Scientist: An arginine sits on a strand of our target, the sulfur reduction protein DsrE, facing a nanobody. Both chains are numbered sequentially, without an antibody scheme.

Target: MSDLKLVLHVSEADRWHAALGNLVNLTALDDVPDVRVVANGSAVYVLQGEHDQLSHMAKAAAKGVVFQVCQNSLKAHDIPEKALPEWAATVPNGVLALAEAQQGGFAYIKP

Starting nanobody: EVQLVESGGGLVQTGDSLRLSCAASGSDSDFWLEAWFRQAPGKQRELVARVEGDDAPSYADFAKVRFTISRDTAKQTVYLQMSSLRPEDTAVYYCAVWDPTGRYWGQGTQVTVSS

Here is the predicted structure of the unmutated complex.
């Protein structure tokens, strides 16, 4: 099993295309690393409703990718937590979640 | 360090049921995601079922009708009830849990379904 730990930081809505490409490649590996995605800023807009990118995120989550959504960003954009899909978790502060993951040995990746 | 011990695997016949258990120890915090995966010979490890917090479980398509994930948080144990087993379910079954520090795997339990 892979010892690699990666945290992908998506802070802008238009970067999900690249982030999802990375997730497809990472989850196709024989030994899938421990991958987290932290979404803050305008990226949180994409995590609601029903659309193709959200379906691709759900597939990544089904392969063990953990999605963490910044509560401060949701509040700033007037998005209620209940609008998020069931596989997405919230964290109080996305920047702190990134820092804590890196202190725990996660490599920081900004797609 | 978190340690996971799977049990309940074995050799069974087509149509039989099994209940797998995964007991966790060594964690100071609650897990926020628990799952079962399986790996058949020559294949990539694949998700069977997962449960996150108090949310409803989700399942891979092959498992939706025949398998049920459940948990007993007081015992820090996650279960996989498997029914109507088929030879293609033959695999090593792994439990996995996640907390803030990472993802943890058990060593696996073999399930073999004979025709």
């Amino acid at each position: 099993m892979s010892d690699l730990k990666l945290v992908l930081h998506v802070s802008e809505a238009d970067r999900w295309h690249a982030a999802l490409g990375n997730l497809v490649n990472l989850t196709a590996l024989d030994d899938v690393p421990d991958v987290r995605v932290v979404a803050n800023g305008s990226a949180v807009y994409v995590l609601q409703g029903e659309h193709d990118q959200l379906s691709h995120m759900a597939k990544a989550a089904a392969k063990g990718v953990v999605f963490q959504v910044c509560q401060n960003s949701l509040k700033a954009h007037d998005i209620p937590e209940k609008a998020l899909p069931e596989w997405a978790a919230t964290v109080p502060n996305g920047v702190l979640a990134l820092a804590e993951a890196q202190q725990g040995g996660f490599a920081y990746i900004k797609p | 360090e978190v340690q996971l011990v799977e049990s309940g695997g074995g050799l069974v016949q087509t149509g039989d049921s099994l209940r797998l258990s995964c007991a966790a120890s060594g964690s100071d915090s609650d897990f926020w995601l628990e799952a079962w995966f399986r790996q058949a010979p020559g294949k990539q490890r694949e998700l069977v079922a997962r449960v996150e917090g108090d949310d409803a479980p989700s399942y891979a398509d092959f498992a939706k009708v025949r398998f049920t994930i459940s948990r007993d948080t007081a015992k820090q144990t996650v279960y996989l009830q498997m029914s109507s087993l088929r030879p293609e379910d033959t695999a090593v079954y792994y439990c996995a849990v996640w907390d803030p520090t990472g993802r943890y795997w058990g060593q696996g339990t073999q399930v073999t379904v004979s025709s």

Colleague: That is the target's R36. All structures and outcomes here are computed, not measured. Each variant is compared with the template, the best design so far.

Scientist: Is the nanobody a worse binder after A56K/T101S?

Colleague: No, it is predicted to bind better, and becomes the template. In CDR3, serine keeps threonine's backbone hydrogen bond to the target's K5. Neither residue at CDR2 position 56 makes a steady contact, so the contacts don't explain the gain.

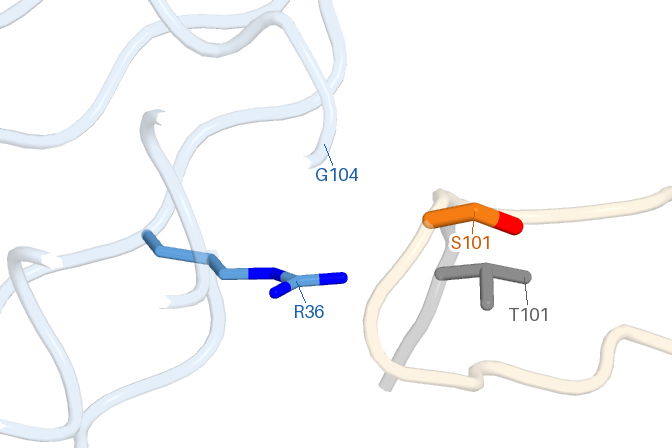
T101S near the target's R36 and G104, with the old side chain gray, the new one orange and target residues blue. Dashes in these pictures mark polar contacts in a single prediction; the discussion ignores those that don't recur across predictions.

Scientist: How does D30S/P57T alter the interaction?

Colleague: The predicted interaction is enhanced, and both substitutions carry forward. The reason is unclear: CDR1 position 30 stays out of steady contact, CDR2 position 57 still only grazes the target's E86, and the binder's R50 loses its hydrogen bond to the target's A61 backbone.

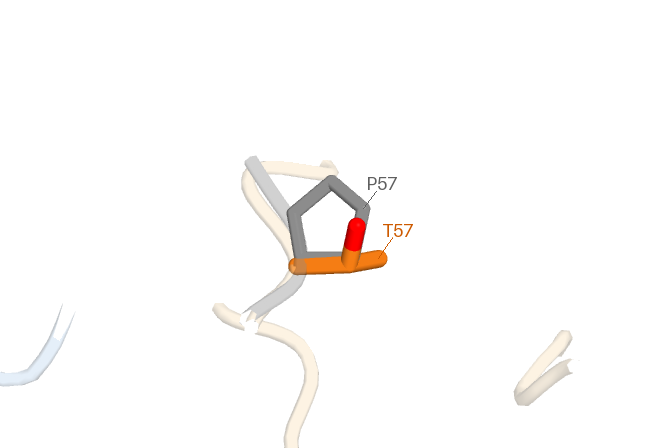
P57T, with no target residue close enough to draw.

Scientist: Should I prioritize D99Q/R103I?

Colleague: No, predicted binding falls sharply, with no reliable docking. In the template's CDR3, D99's backbone bonds to the target's R36, while R103 lies against its D34 and bonds to the backbone of V32 and P33. Isoleucine's side chain cannot donate hydrogen bonds, a plausible cost, though D99Q may contribute.

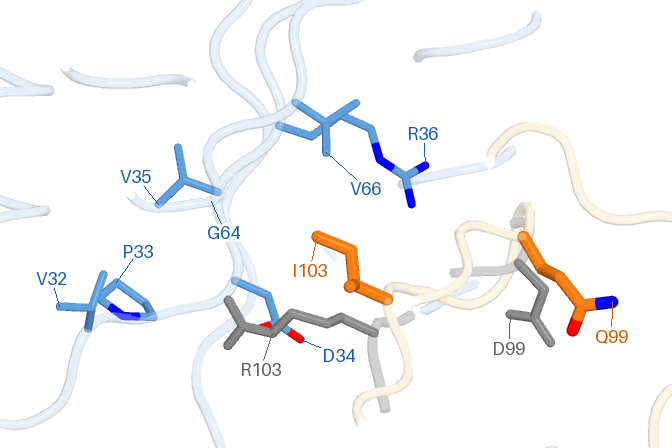
R103I and D99Q near the target's V32 to R36, G64 and V66.

Scientist: With K56N, is binding tightened or loosened?

Colleague: Loosened, by the look of the prediction. In the current template, K56 rests against the target's E86 and hydrogen-bonds to the backbone of E86 and A88. Asparagine makes no steady contact, probably being too short to reach that loop.

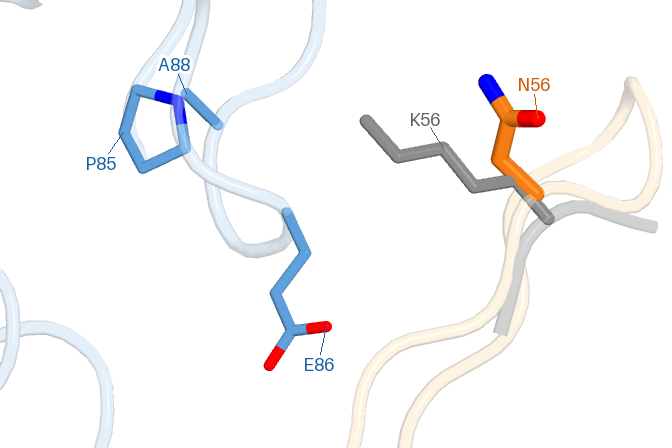
K56N beside the target's P85, E86 and A88.

Scientist: Does E52S/T57S/D99A/R103L gain or lose affinity?

Colleague: It loses much of its predicted affinity, and its placement is uncertain. The binder's E52 and T57 only brush the target around E86, so I suspect the CDR3 substitutions, especially leucine replacing arginine's hydrogen-bonding tip. None is isolated, however.

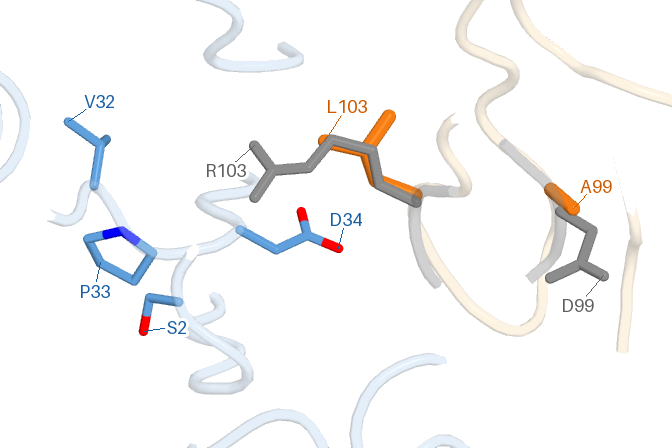
R103L and D99A near the target's S2, V32, P33 and D34.

Scientist: Is the binder worse after W98R/P100A?

Colleague: Yes, it is predicted to bind far worse, without a dependable pose. In CDR3, W98 covers the target's V66 and P100's backbone bonds to its R36. Arginine brings charge to a hydrophobic contact, and alanine may relax a loop that proline holds in shape.

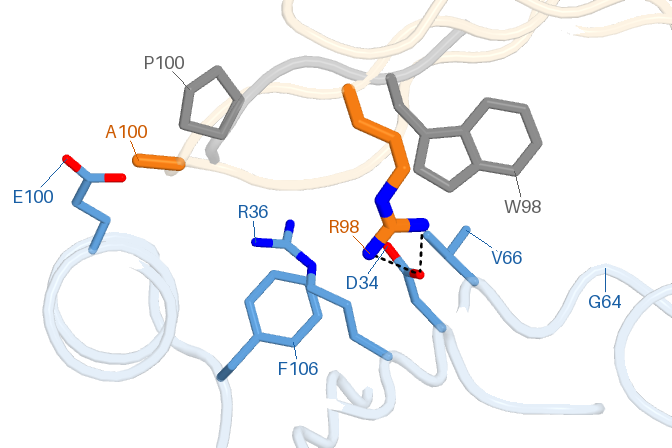
W98R and P100A near the target's D34, R36, V66 and F106.

Scientist: What does S101T/G102Y do to the interaction?

Colleague: The modelled interaction is greatly diminished, and no convincing complex forms. The starting design makes the bond to the target's K5 with threonine, so suspicion falls on tyrosine. G102 skims the target's K5, D34, R36 and F106, where a ring may not fit.

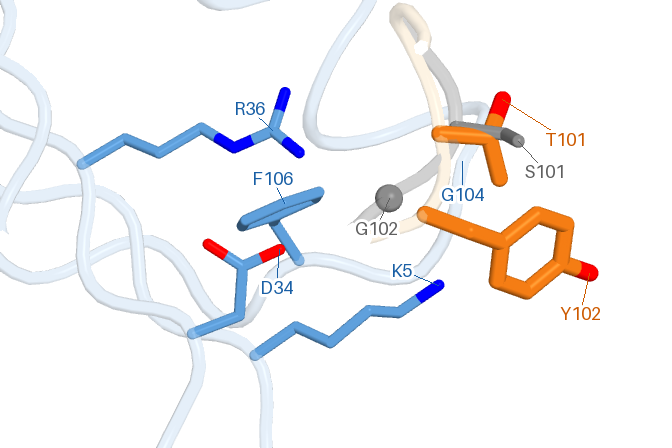
S101T and G102Y near the target's K5, D34, R36 and F106.

Scientist: Is L33E/E52R/G102L/R103F one to prioritize?

Colleague: No, expected binding drops steeply, leaving no trustworthy pose. CDR1's L33, which meets the target's V66, becomes charged, and the lightly touching E52 reverses charge. CDR3 gains bulk at 102 and loses arginine's hydrogen-bonding groups at 103. Any of these could be responsible.

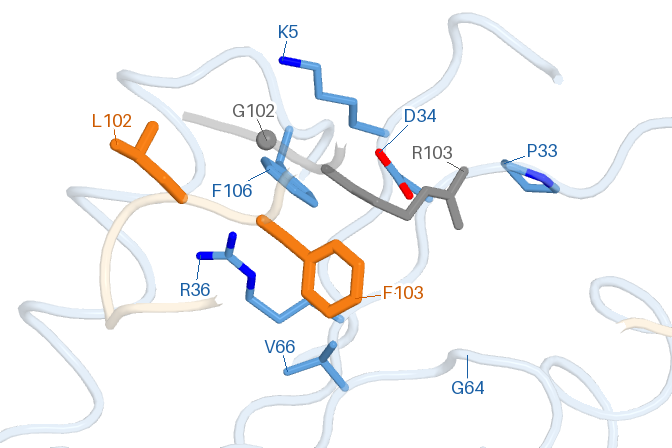
R103F and G102L near the target's K5, P33, D34, R36 and F106.

Scientist: Does R50P/T57P tighten or loosen binding?

Colleague: It loosens it greatly in the prediction, with docking unresolved. CDR2's R50 lies along the target's W87 and bonds to its backbone. Proline lacks that reach and may distort the binder's strand. Position 57 only grazes the target and starts out as proline, making it the lesser suspect.

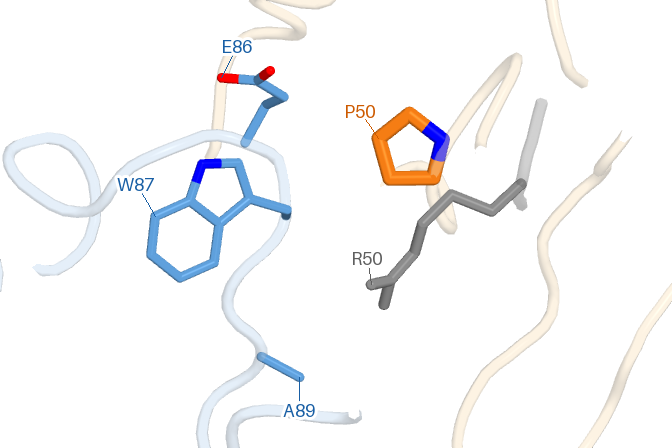
R50P near the target's E86, W87 and A89.

Scientist: Does W32F gain or lose affinity?

Colleague: It gains predicted affinity and becomes the template. This CDR1 tryptophan touches the target's V66, whereas phenylalanine leans on its R36. The binder's G102 gains a backbone bond to R36, and framework residues R45 and W105 settle against the target's M1. The smaller ring may let the surfaces fit more closely.

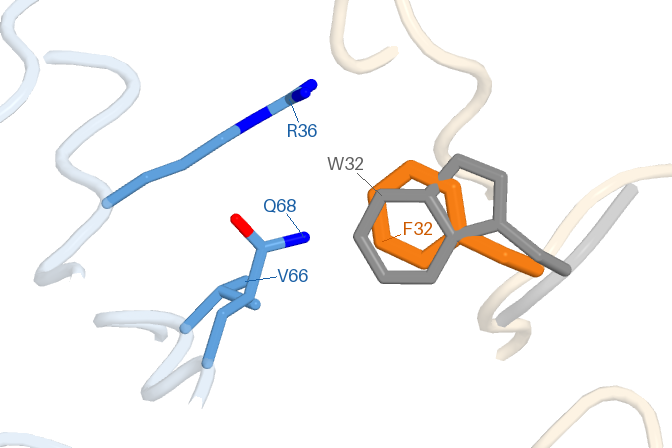
W32F beside the target's R36, V66 and Q68.

Scientist: Is the binder worse after F32S/S58K/W98Y/S101Y?

Colleague: Yes, far worse by prediction, with no credible pose. It removes the ring against the target's R36, shrinks the one against V66, and enlarges the serines beside E86 and K5. Lost packing and crowding are both plausible.

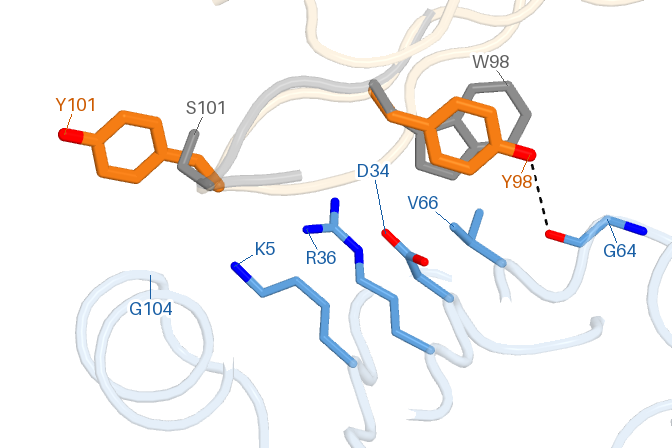
W98Y and S101Y near the target's K5, D34, R36 and V66.

Scientist: How does F32W/L33N/D99P/S101G change the interaction?

Colleague: The computed interaction is much diminished, though the binder still docks. Tryptophan meets the target's V91 rather than R36, asparagine hardly reaches V66, and glycine keeps the bond to K5. Backbone bonds from positions 99 and 100 to R36 vanish, perhaps because proline at 99 alters the loop. The binder's R50 also trades the target's W87 for A61.

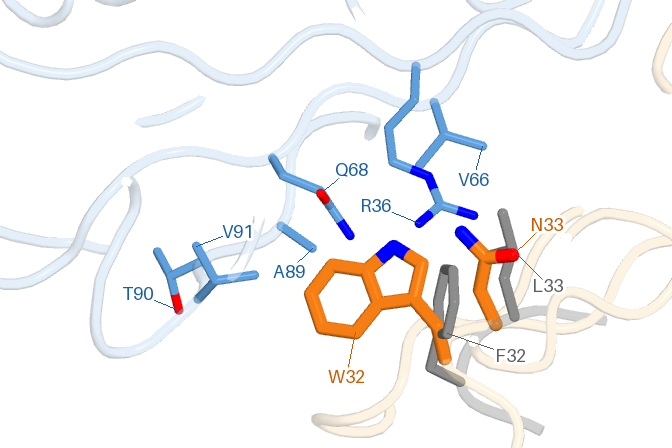
F32W and L33N near the target's R36, V66, Q68 and V91.

Scientist: Should I prioritize S58K?

Colleague: No, predicted binding falls a long way. Lysine keeps this CDR2 serine's contact with the target's E86 and adds hydrogen bonds to the E86 and A88 backbone. But the binder's K56 loses its bond to A88, and R45 leaves the target's M1. The lysines may compete for one spot, so a new bond need not be a net gain.

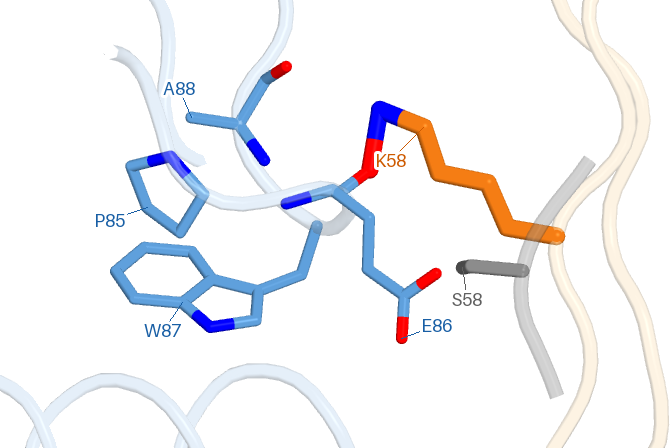
S58K beside the target's P85, E86, W87 and A88.

Scientist: With R50F/R103E, is binding tightened or loosened?

Colleague: Greatly loosened, the prediction says, with no settled pose. Phenylalanine cannot make R50's hydrogen bond to the target's W87 backbone, and glutamate would put negative charge beside its acidic D34. Either could do the damage.

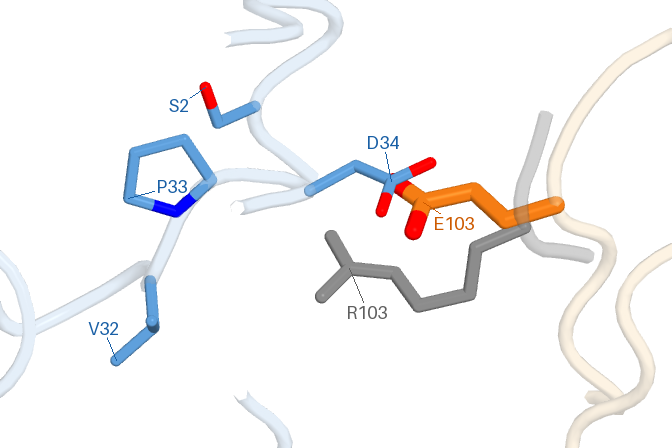
R103E, laid onto the template's pose, near the target's S2, V32, P33 and D34.

Scientist: Does D28T/G53S/D55G/S58A gain or lose affinity?

Colleague: It gains predicted affinity and is the new template. Alanine keeps serine's contact with the target's E86, while the other CDR1 and CDR2 positions make no steady contact before or after. Shedding aspartates might ease repulsion from acidic target residues, but the contacts don't show a cause.

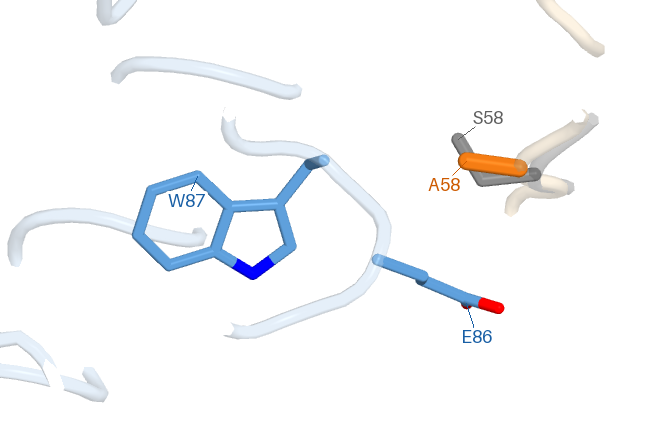
S58A beside the target's E86 and W87.

Scientist: Is the binder worse after F32Y/Y59R/G102S/R103A?

Colleague: Yes, it is expected to bind far worse, and cannot be placed reliably. Both the ring and the glycine that meet the target's R36 gain polar bulk, and alanine strips away the arginine reaching V32 to D34. The binder's Y59 only brushes the target's E86. Their shares cannot be separated.

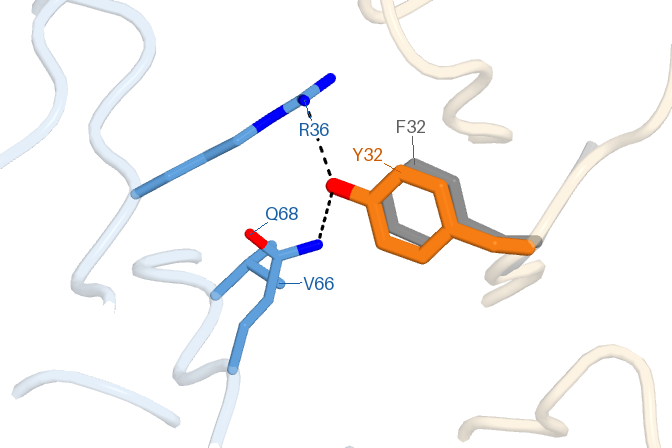
F32Y beside the target's R36, V66 and Q68.

Scientist: Which design is best overall?

Colleague: The template carrying D28T/D30S/W32F/G53S/D55G/A56K/P57T/S58A/T101S. It is predicted to bind far better than the start, with a confidently modelled interface.

Final nanobody: EVQLVESGGGLVQTGDSLRLSCAASGSTSSFFLEAWFRQAPGKQRELVARVESDGKTAYADFAKVRFTISRDTAKQTVYLQMSSLRPEDTAVYYCAVWDPSGRYWGQGTQVTVSS

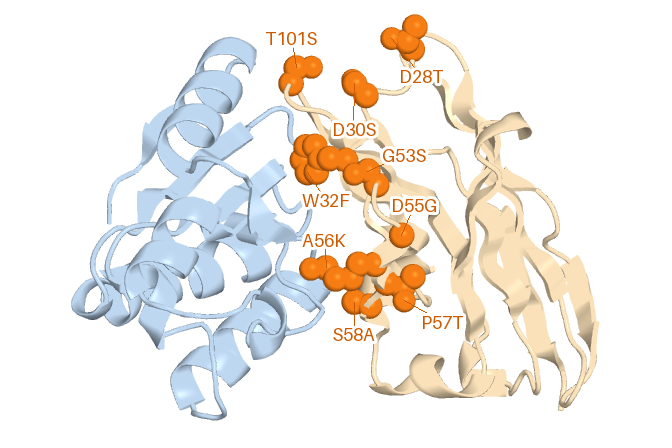
The final complex, with the target pale blue, the binder pale orange and side chains that differ from the start as orange spheres.

Scientist: What does this target want from a binder?

Colleague: The predictions favor a CDR3 whose backbone, from 99 to 102, bonds to the target's R36 and K5, with serine at 101, glycine at 102 and arginine at 103 beside the target's D34. They favor phenylalanine at 32 against R36, and hydrophobic L33 and W98 against V66.

The target's E86 to A88 loop suits long, basic donors at binder positions 50 and 56, with a small residue at 58. The framework contributes too: K64 forms a salt bridge with the target's E86, Q44 and L47 bond to its backbone, and R45 and W105 meet its M1.

Avoid lysine at 58 alongside K56, and shortening K56 to asparagine. Be wary of replacing R50, W98, D99, G102 or R103: every variant doing so fares far worse in prediction, though always with other substitutions present.